Target, a putative PIN family toxin from Chloroflexota: MIVVLDTSVIISALLSAEGPPAQIIDLWEAGVFDVAISTPLLDELKRALDYPQVKKFQKMTPDEINTLLGRWSTLSVYVEPEVALEVVEDDPDDNRVLECAVAAKANYIISGDKHLLDLGEYRGIEVLPPAGFIVLLSL

Starting nanobody: DVQLQESGGGLVQAGGSLRLSCAASGSISDFALVGWWRQAPGKEREFVARIWRGESPKLADSVKGRFTISIDSAENTLALQMNRLKPEDTAVYYCFAFKLKLYWGQGTQVTVSS

Predicted complex (target, then binder):
């Protein structure tokens, strides 16, 4: 099972130790599913970690963040998208998520973003909110 | 709420063996996922082993061939058999179980002396 996590899901997991985003990261680290990442998504995550509203609430030092990113990079399945997508006109970052998912032949995209969730599915890749994915894994 | 209780930790010489057990307040077989994590002092927690939906067990590369994970249905426990222990296996070992929510035990100390 191959999954792509939207950057906001990863950020939510870092800001709160409880709730579906944090549980998804825990289940990933337990080897329940594989997470695919691409260079554009990793770059987006690095930018999001520098946002004032994220830095204000997250408790890690720059060295701790680098160690975490290094560990997650080792756990991740890396893909390089071959085709640029323009499925979501108003959000280029959502298109980067779709491109990664297509390149990885992912089963799921996990996102709280309305634009991605409104698609429901793209090329057989199902879009689920974090809580929906937790329920799916419990079946 | 589910309660998990680990037992079987202790002090052992390098090359020795220990068997950890985890008891659950409900049936251990009812969880979609059961497994073991460990955390050494000053380090992040590390995945050790898990059983997913009754599928073949998965073990971390660092313990493959030395550790075995199993469910004892008669005793209603999750077990971790640890053989050929090394000093780097020294950690607090935590049982975890997942069904709609991820539950953790309080942990049991394993200390491997050289």
């Amino acid at each position: 099972m191959i999954v792509v996590l939207d950057t906001s899901v990863i950020i939510s997991a870092l800001l709160s130790a409880e709730g579906p985003p944090a549980q998804i990261i825990d289940l990933w680290e337990a080897g329940v599913f594989d997470v695919a990442i691409s260079t554009p998504l990793l770059d987006e995550l690095k930018r999001a970690l520098d946002y004032p509203q994220v830095k204000k609430f997250q408790k890690m030092t720059p060295d701790e963040i680098n160690t975490l990113l290094g560990r997650w990079s080792t756990l991740s399945v890396y893909v390089e998208p071959e085709v640029a997508l323009e499925v979501v006109e108003d959000d280029p970052d959502d298109n980067r998520v779709l491109e990664c998912a297509v390149a990885a032949k992912a089963n799921y995209i996990i996102s709280g973003d309305k634009h991605l969730l409104d698609l429901g599915e793209y090329r057989g890749i199902e879009v689920l909110p974090p809580a929906g994915f937790i329920v799916l894994l419990s079946l | 709420d589910v309660q998990l209780q680990e037992s079987g930790g202790g002090l052992v010489q390098a090359g020795g063996s220990l068997r950890l057990s985890c008891a659950a307040s409900g049936s251990i077989s009812d969880f979609a996922l059961v497994g073991w994590w460990r955390q050494a002092p000053g380090k992040e927690r590390e995945f050790v082993a898990r059983i997913w939906r009754g599928e073949s067990p998965k073990l971390a590369d660092s313990v493959k061939g030395r550790f075995t994970i199993s469910i004892d249905s008669a005793e209603n426990t999750l077990a971790l058999q640890m053989n050929r222990l090394k000093p780097e296996d020294t950690a607090v070992y935590y049982c975890f179980a997942f069904k709609l929510k991820l539950y953790w035990g309080q942990g049991t100390q394993v200390t491997v002396s050289s």

Residues are numbered sequentially along each chain, without an antibody numbering scheme. All structures and binding outcomes here came from computer prediction, and nothing was measured at the bench.

The site on the target joined a helix carrying Gln23, Asp26, Leu27, Glu29 and Ala30, the following loop at Gly31 and Val32, and the largely hydrophobic C-terminal stretch from Ile134 to Leu139. The nanobody's CDR loops covered these, while its framework residues Glu44 and Arg45 formed salt bridges, the first with target Arg71 and the second with target Asp26 and Glu29. Each mutant was compared with the baseline, the best design up to that point.

Threonine in place of Leu100, in CDR3, was expected to hurt binding badly. The leucine had rested against target Val135 and Ser138, with its backbone hydrogen-bonded to Ser138. The mutant could not be placed reliably, perhaps because a short, polar side chain covered too little of this surface.

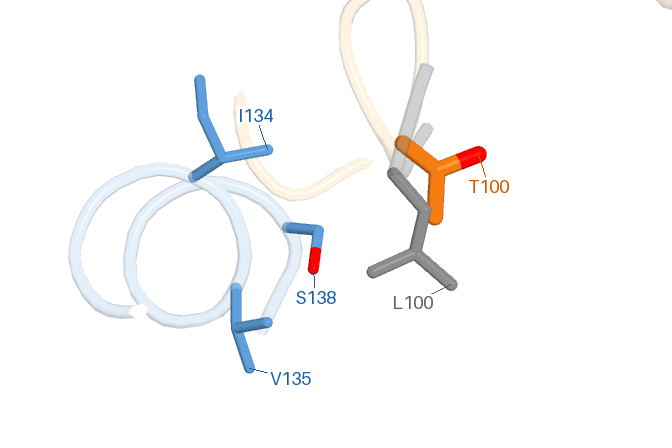
Threonine in place of Leu100 near target Ile134, Val135 and Ser138, with the old side chain gray, the new one orange and target residues blue. Dashes in these pictures mark polar contacts in a single prediction; the text follows the consensus of the predictions, so the two can differ.

Tyrosine in place of Arg50, in CDR2, was also expected to hurt greatly. The arginine had hydrogen-bonded to the backbone of target Gly31, and without it no dependable complex emerged. A rigid ring probably could not reproduce the reach of that flexible hydrogen-bond donor.

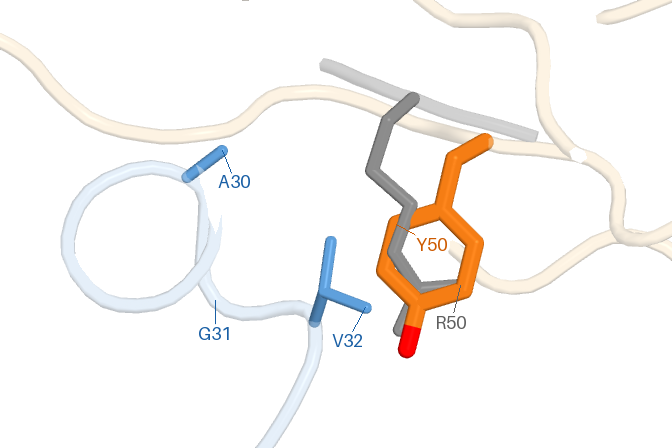
Tyrosine in place of Arg50, beside target Ala30, Gly31 and Val32.

Phenylalanine in place of Leu100 was expected to help a great deal. The ring kept leucine's contacts and also reached target Leu139, suggesting that a larger nonpolar surface suited this spot. Elsewhere, binder Arg50 gained a hydrogen bond to the target's Ala30 backbone, while binder Trp37 and Phe98 lost touch with Ala30 and Ser138, respectively. This mutant became the baseline.

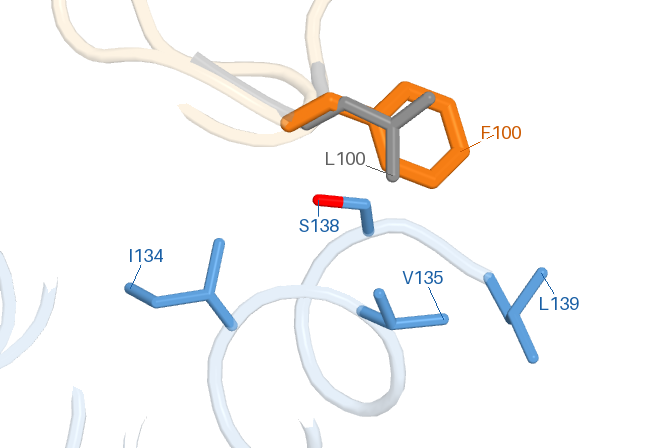
Phenylalanine in place of Leu100, with target Ile134, Val135, Ser138 and Leu139.

With glutamine in place of Phe98, in CDR3, the change was expected to hurt severely. The ring had packed against target Leu27, Ile134 and Leu137, a hydrophobic patch spanning two helices. A polar amide was presumably a poor partner for them, and the binding position became uncertain.

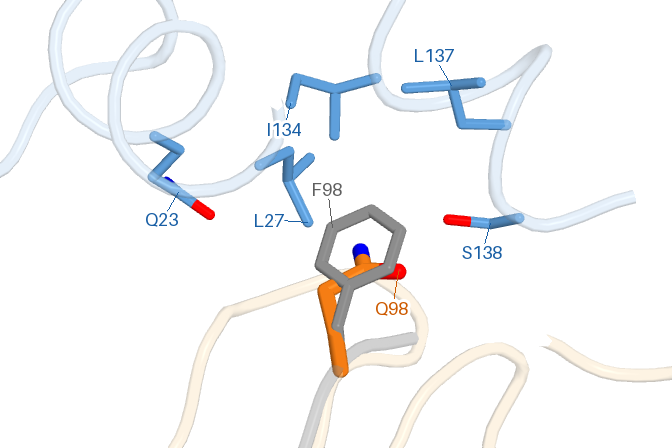
Glutamine in place of Phe98, overlaid on the baseline pose near target Leu27, Ile134 and Leu137.

Isoleucine in place of Phe98 was likewise expected to hurt badly. It preserved the nonpolar character, yet gave no credible arrangement on the target. The patch therefore seemed to need the ring's size or flat shape as well.

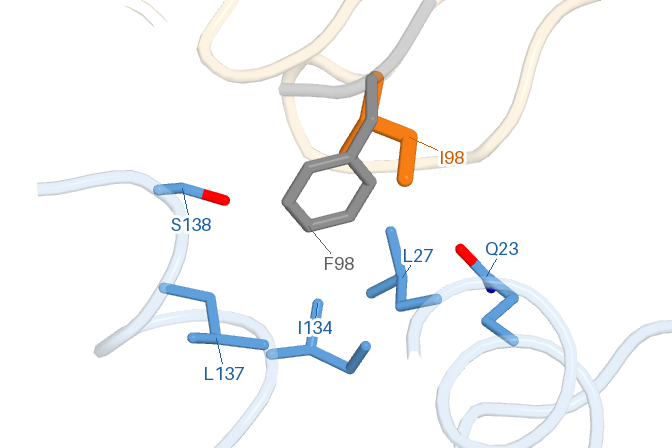
Isoleucine in place of Phe98, overlaid on the baseline pose near target Leu27, Ile134 and Leu137.

The next mutant combined methionine in place of Trp52 with valine in place of Phe98, and was expected to hurt considerably. In CDR2, Trp52 had lain against target Val32 and Leu137. With both aromatics gone, no reliable complex formed. Valine fitted the pattern at position 98, but methionine's share could not be separated.

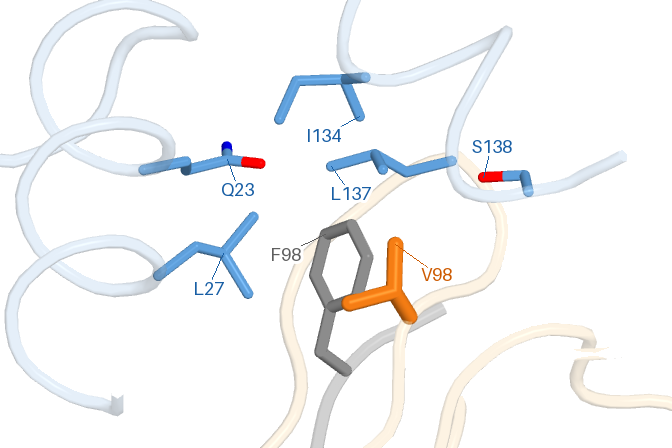
Valine in place of Phe98, with target Leu27, Ile134 and Leu137.

Glutamate in place of Lys58, together with leucine in place of Phe100, was expected to hurt heavily. The CDR2 lysine had touched target Gly31, and the ring had reached Leu139. This mutant amounted to the starting design plus Glu58, yet unlike that design it had no trustworthy pose. Negative charge may have been unwelcome near an already acidic helix.

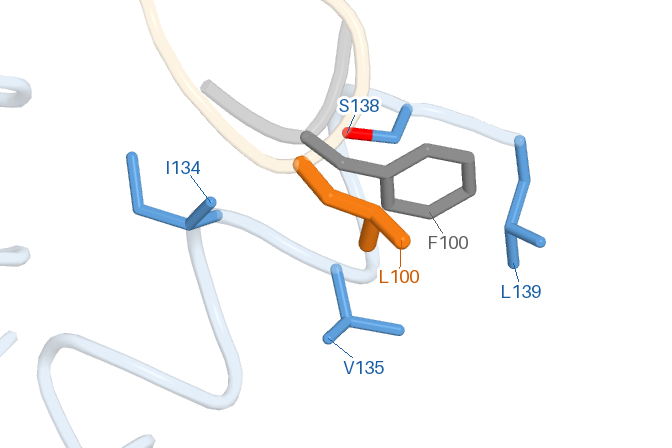
Leucine in place of Phe100, facing target Val135, Ser138 and Leu139.

Tyrosine in place of Phe100 was expected to hurt, though less severely. It retained the contacts with target Val135 and Ser138 but lost Leu139, while binder Trp37 regained target Ala30. The added hydroxyl may have kept the ring from settling against the terminal leucine.

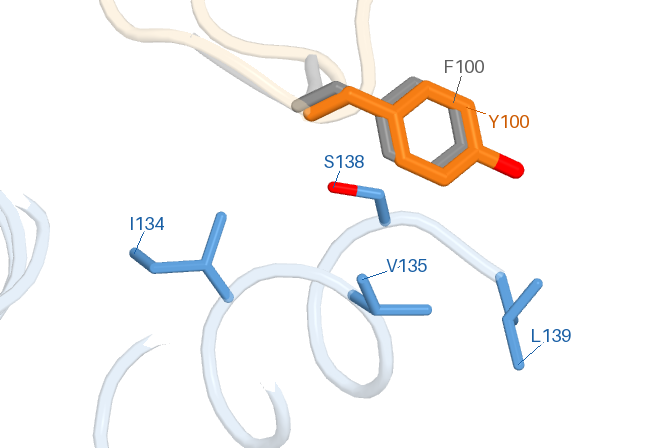
Tyrosine in place of Phe100, beside target Val135, Ser138 and Leu139.

Pairing phenylalanine in place of Arg50 with glutamate in place of Phe100 was expected to hurt a great deal. One replacement removed the donor to the target's Ala30 and Gly31 backbone, and the other put a charge where the ring had met Val135 and Leu139. Either could have explained why the nanobody found no clear position.

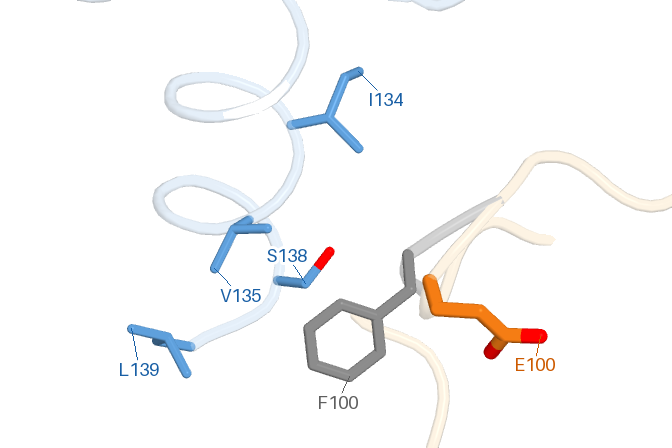
Glutamate in place of Phe100, overlaid on the baseline pose near target Val135, Ser138 and Leu139.

Tyrosine in place of Arg53, in CDR2, was expected to hurt sharply. Arginine had hydrogen-bonded to the backbone of target Leu137 and Leu139, and the mutant yielded no convincing complex. Tyrosine's long, stiff side chain may have been unable to aim a donor at the end of this helix.

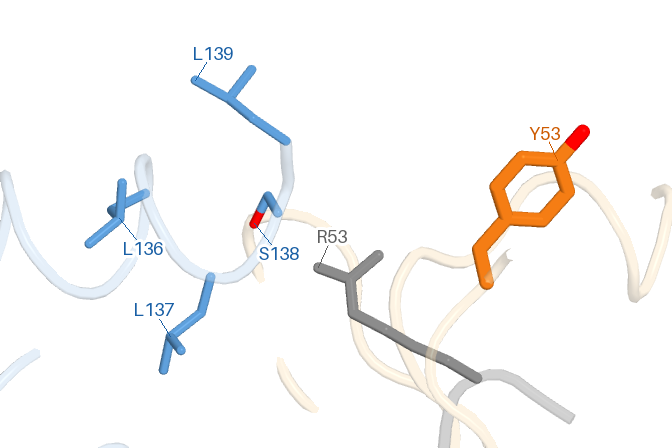
Tyrosine in place of Arg53, near target Leu136 through Leu139.

In CDR1, phenylalanine in place of Leu33 was expected to hurt substantially. The ring kept target Val32 and added Leu137, and new contacts appeared elsewhere. However, binder Trp52 lost Val32, Trp37 lost Glu29, and Arg50 lost its bond to Ala30. The extra bulk seemed to gain its contact by displacing neighbors.

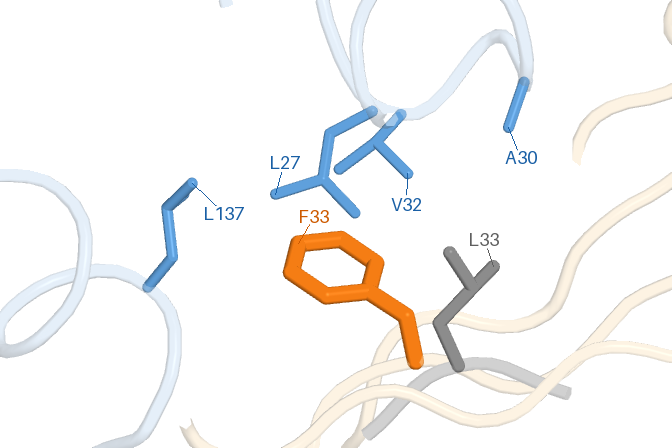
Phenylalanine in place of Leu33, among target Leu27, Ala30, Val32 and Leu137.

Glycine in place of Phe100 was expected to hurt markedly. It left no side chain to cover target Val135, Ser138 and Leu139, and probably loosened the loop as well. The pose could no longer be predicted with confidence.

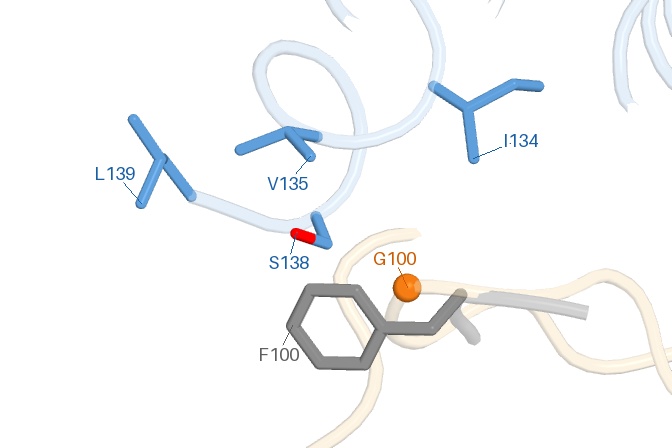
Glycine in place of Phe100, opposite target Val135, Ser138 and Leu139.

Histidine in place of Arg53 was expected to make little difference. It kept the hydrogen bond to the target's Leu137 backbone and lost the one to Leu139, while binder Ala32 and Phe98 picked up target Ser138. A compact nitrogen donor apparently sufficed where tyrosine had not. The baseline kept its arginine.

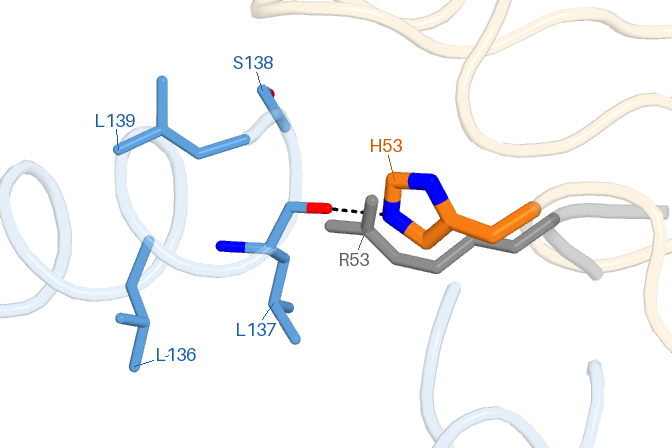
Histidine in place of Arg53, near target Leu136 through Leu139.

Phenylalanine in place of Trp52 was expected to help. The smaller ring held on to target Val32 but gave up Leu137, and binder Ala32 and Phe98 came into contact with target Ser138. It may have let the loops sit closer, although histidine at 53 had brought those same new contacts without benefit, so they did not fully explain the gain. The replacement was carried forward.

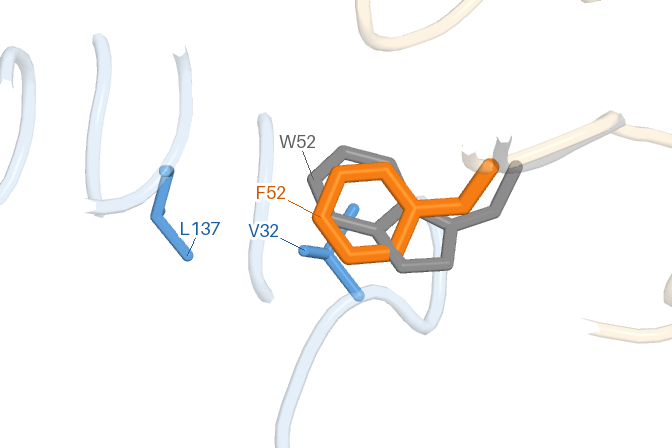
Phenylalanine in place of Trp52, with target Val32 and Leu137.

Alanine in place of Leu33, combined with isoleucine in place of Leu102, was expected to help further. Position 33 lost its steady contact with target Val32. In CDR3, Ile102 kept the packing and backbone hydrogen bond with target Gln23 but traded Asp26 for Leu27, a more natural partner for a nonpolar side chain. Binder Phe47 also gained packing against target Glu29, as did Arg50 against Ala30. Neither replacement could be credited alone, and both entered the baseline.

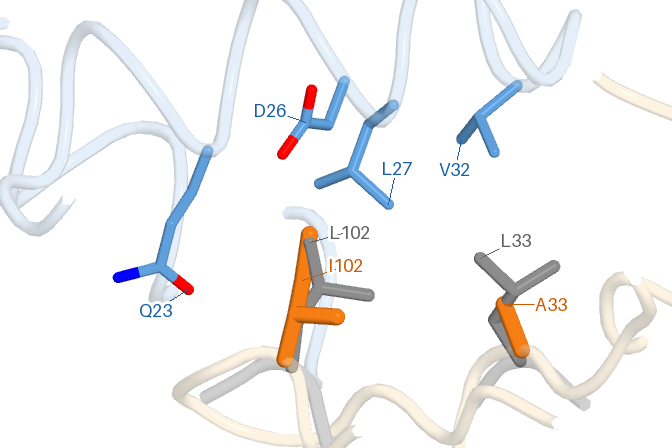
Alanine in place of Leu33 and isoleucine in place of Leu102, with target Gln23, Asp26, Leu27 and Val32.

Tyrosine in place of both Phe96 and Phe100 was expected to hurt greatly. In CDR3, Phe96 had only grazed target Ala30, whereas Phe100 had covered Val135, Ser138 and Leu139. No reliable pose remained. Tyr100 alone had preserved a pose in an earlier baseline, hinting that the hydroxyl at 96 added a penalty, though the backgrounds differed.

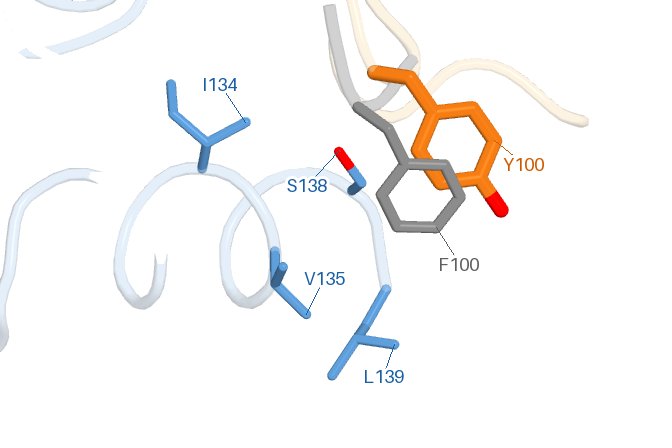
Tyrosine in place of Phe100, near target Val135, Ser138 and Leu139.

The best design overall carried Ala33, Phe52, Phe100 and Ile102. It had a confidently modelled interface and was predicted to bind far better than the starting nanobody.

Final nanobody: DVQLQESGGGLVQAGGSLRLSCAASGSISDFAAVGWWRQAPGKEREFVARIFRGESPKLADSVKGRFTISIDSAENTLALQMNRLKPEDTAVYYCFAFKFKIYWGQGTQVTVSS

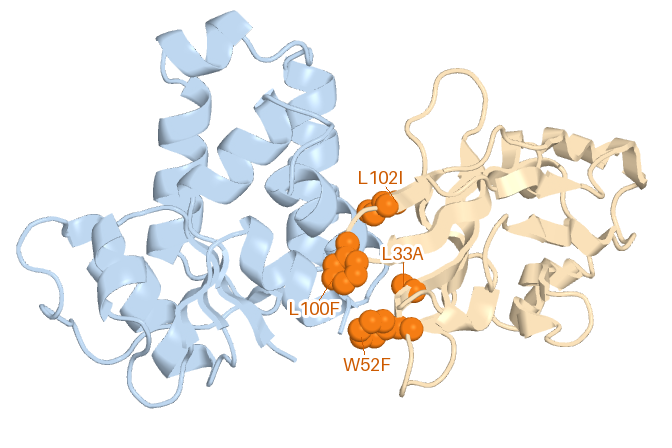
The final complex, with the target pale blue, the binder pale orange and side chains that differ from the start as orange spheres.

For this target, the predictions favored a hydrophobic core built on two binder phenylalanines: Phe98 against target Leu27, Ile134 and Leu137, and Phe100 against Val135, Ser138 and Leu139. Around that core, they favored nitrogen donors for the target's backbone, with arginine at 50 for Ala30 and Gly31, and arginine or histidine at 53 for the C-terminal end. Phenylalanine was preferred to tryptophan at 52, beside target Val32, and a small residue at 33 did well together with isoleucine at 102. The framework salt bridges to target Asp26 and Arg71 persisted, but were never tested by replacement.

The predictions argued against smaller or more polar side chains at 98 and 100, including tyrosine at 100, and against tyrosine at 50 or 53, extra bulk at 33 and probably negative charge at 58.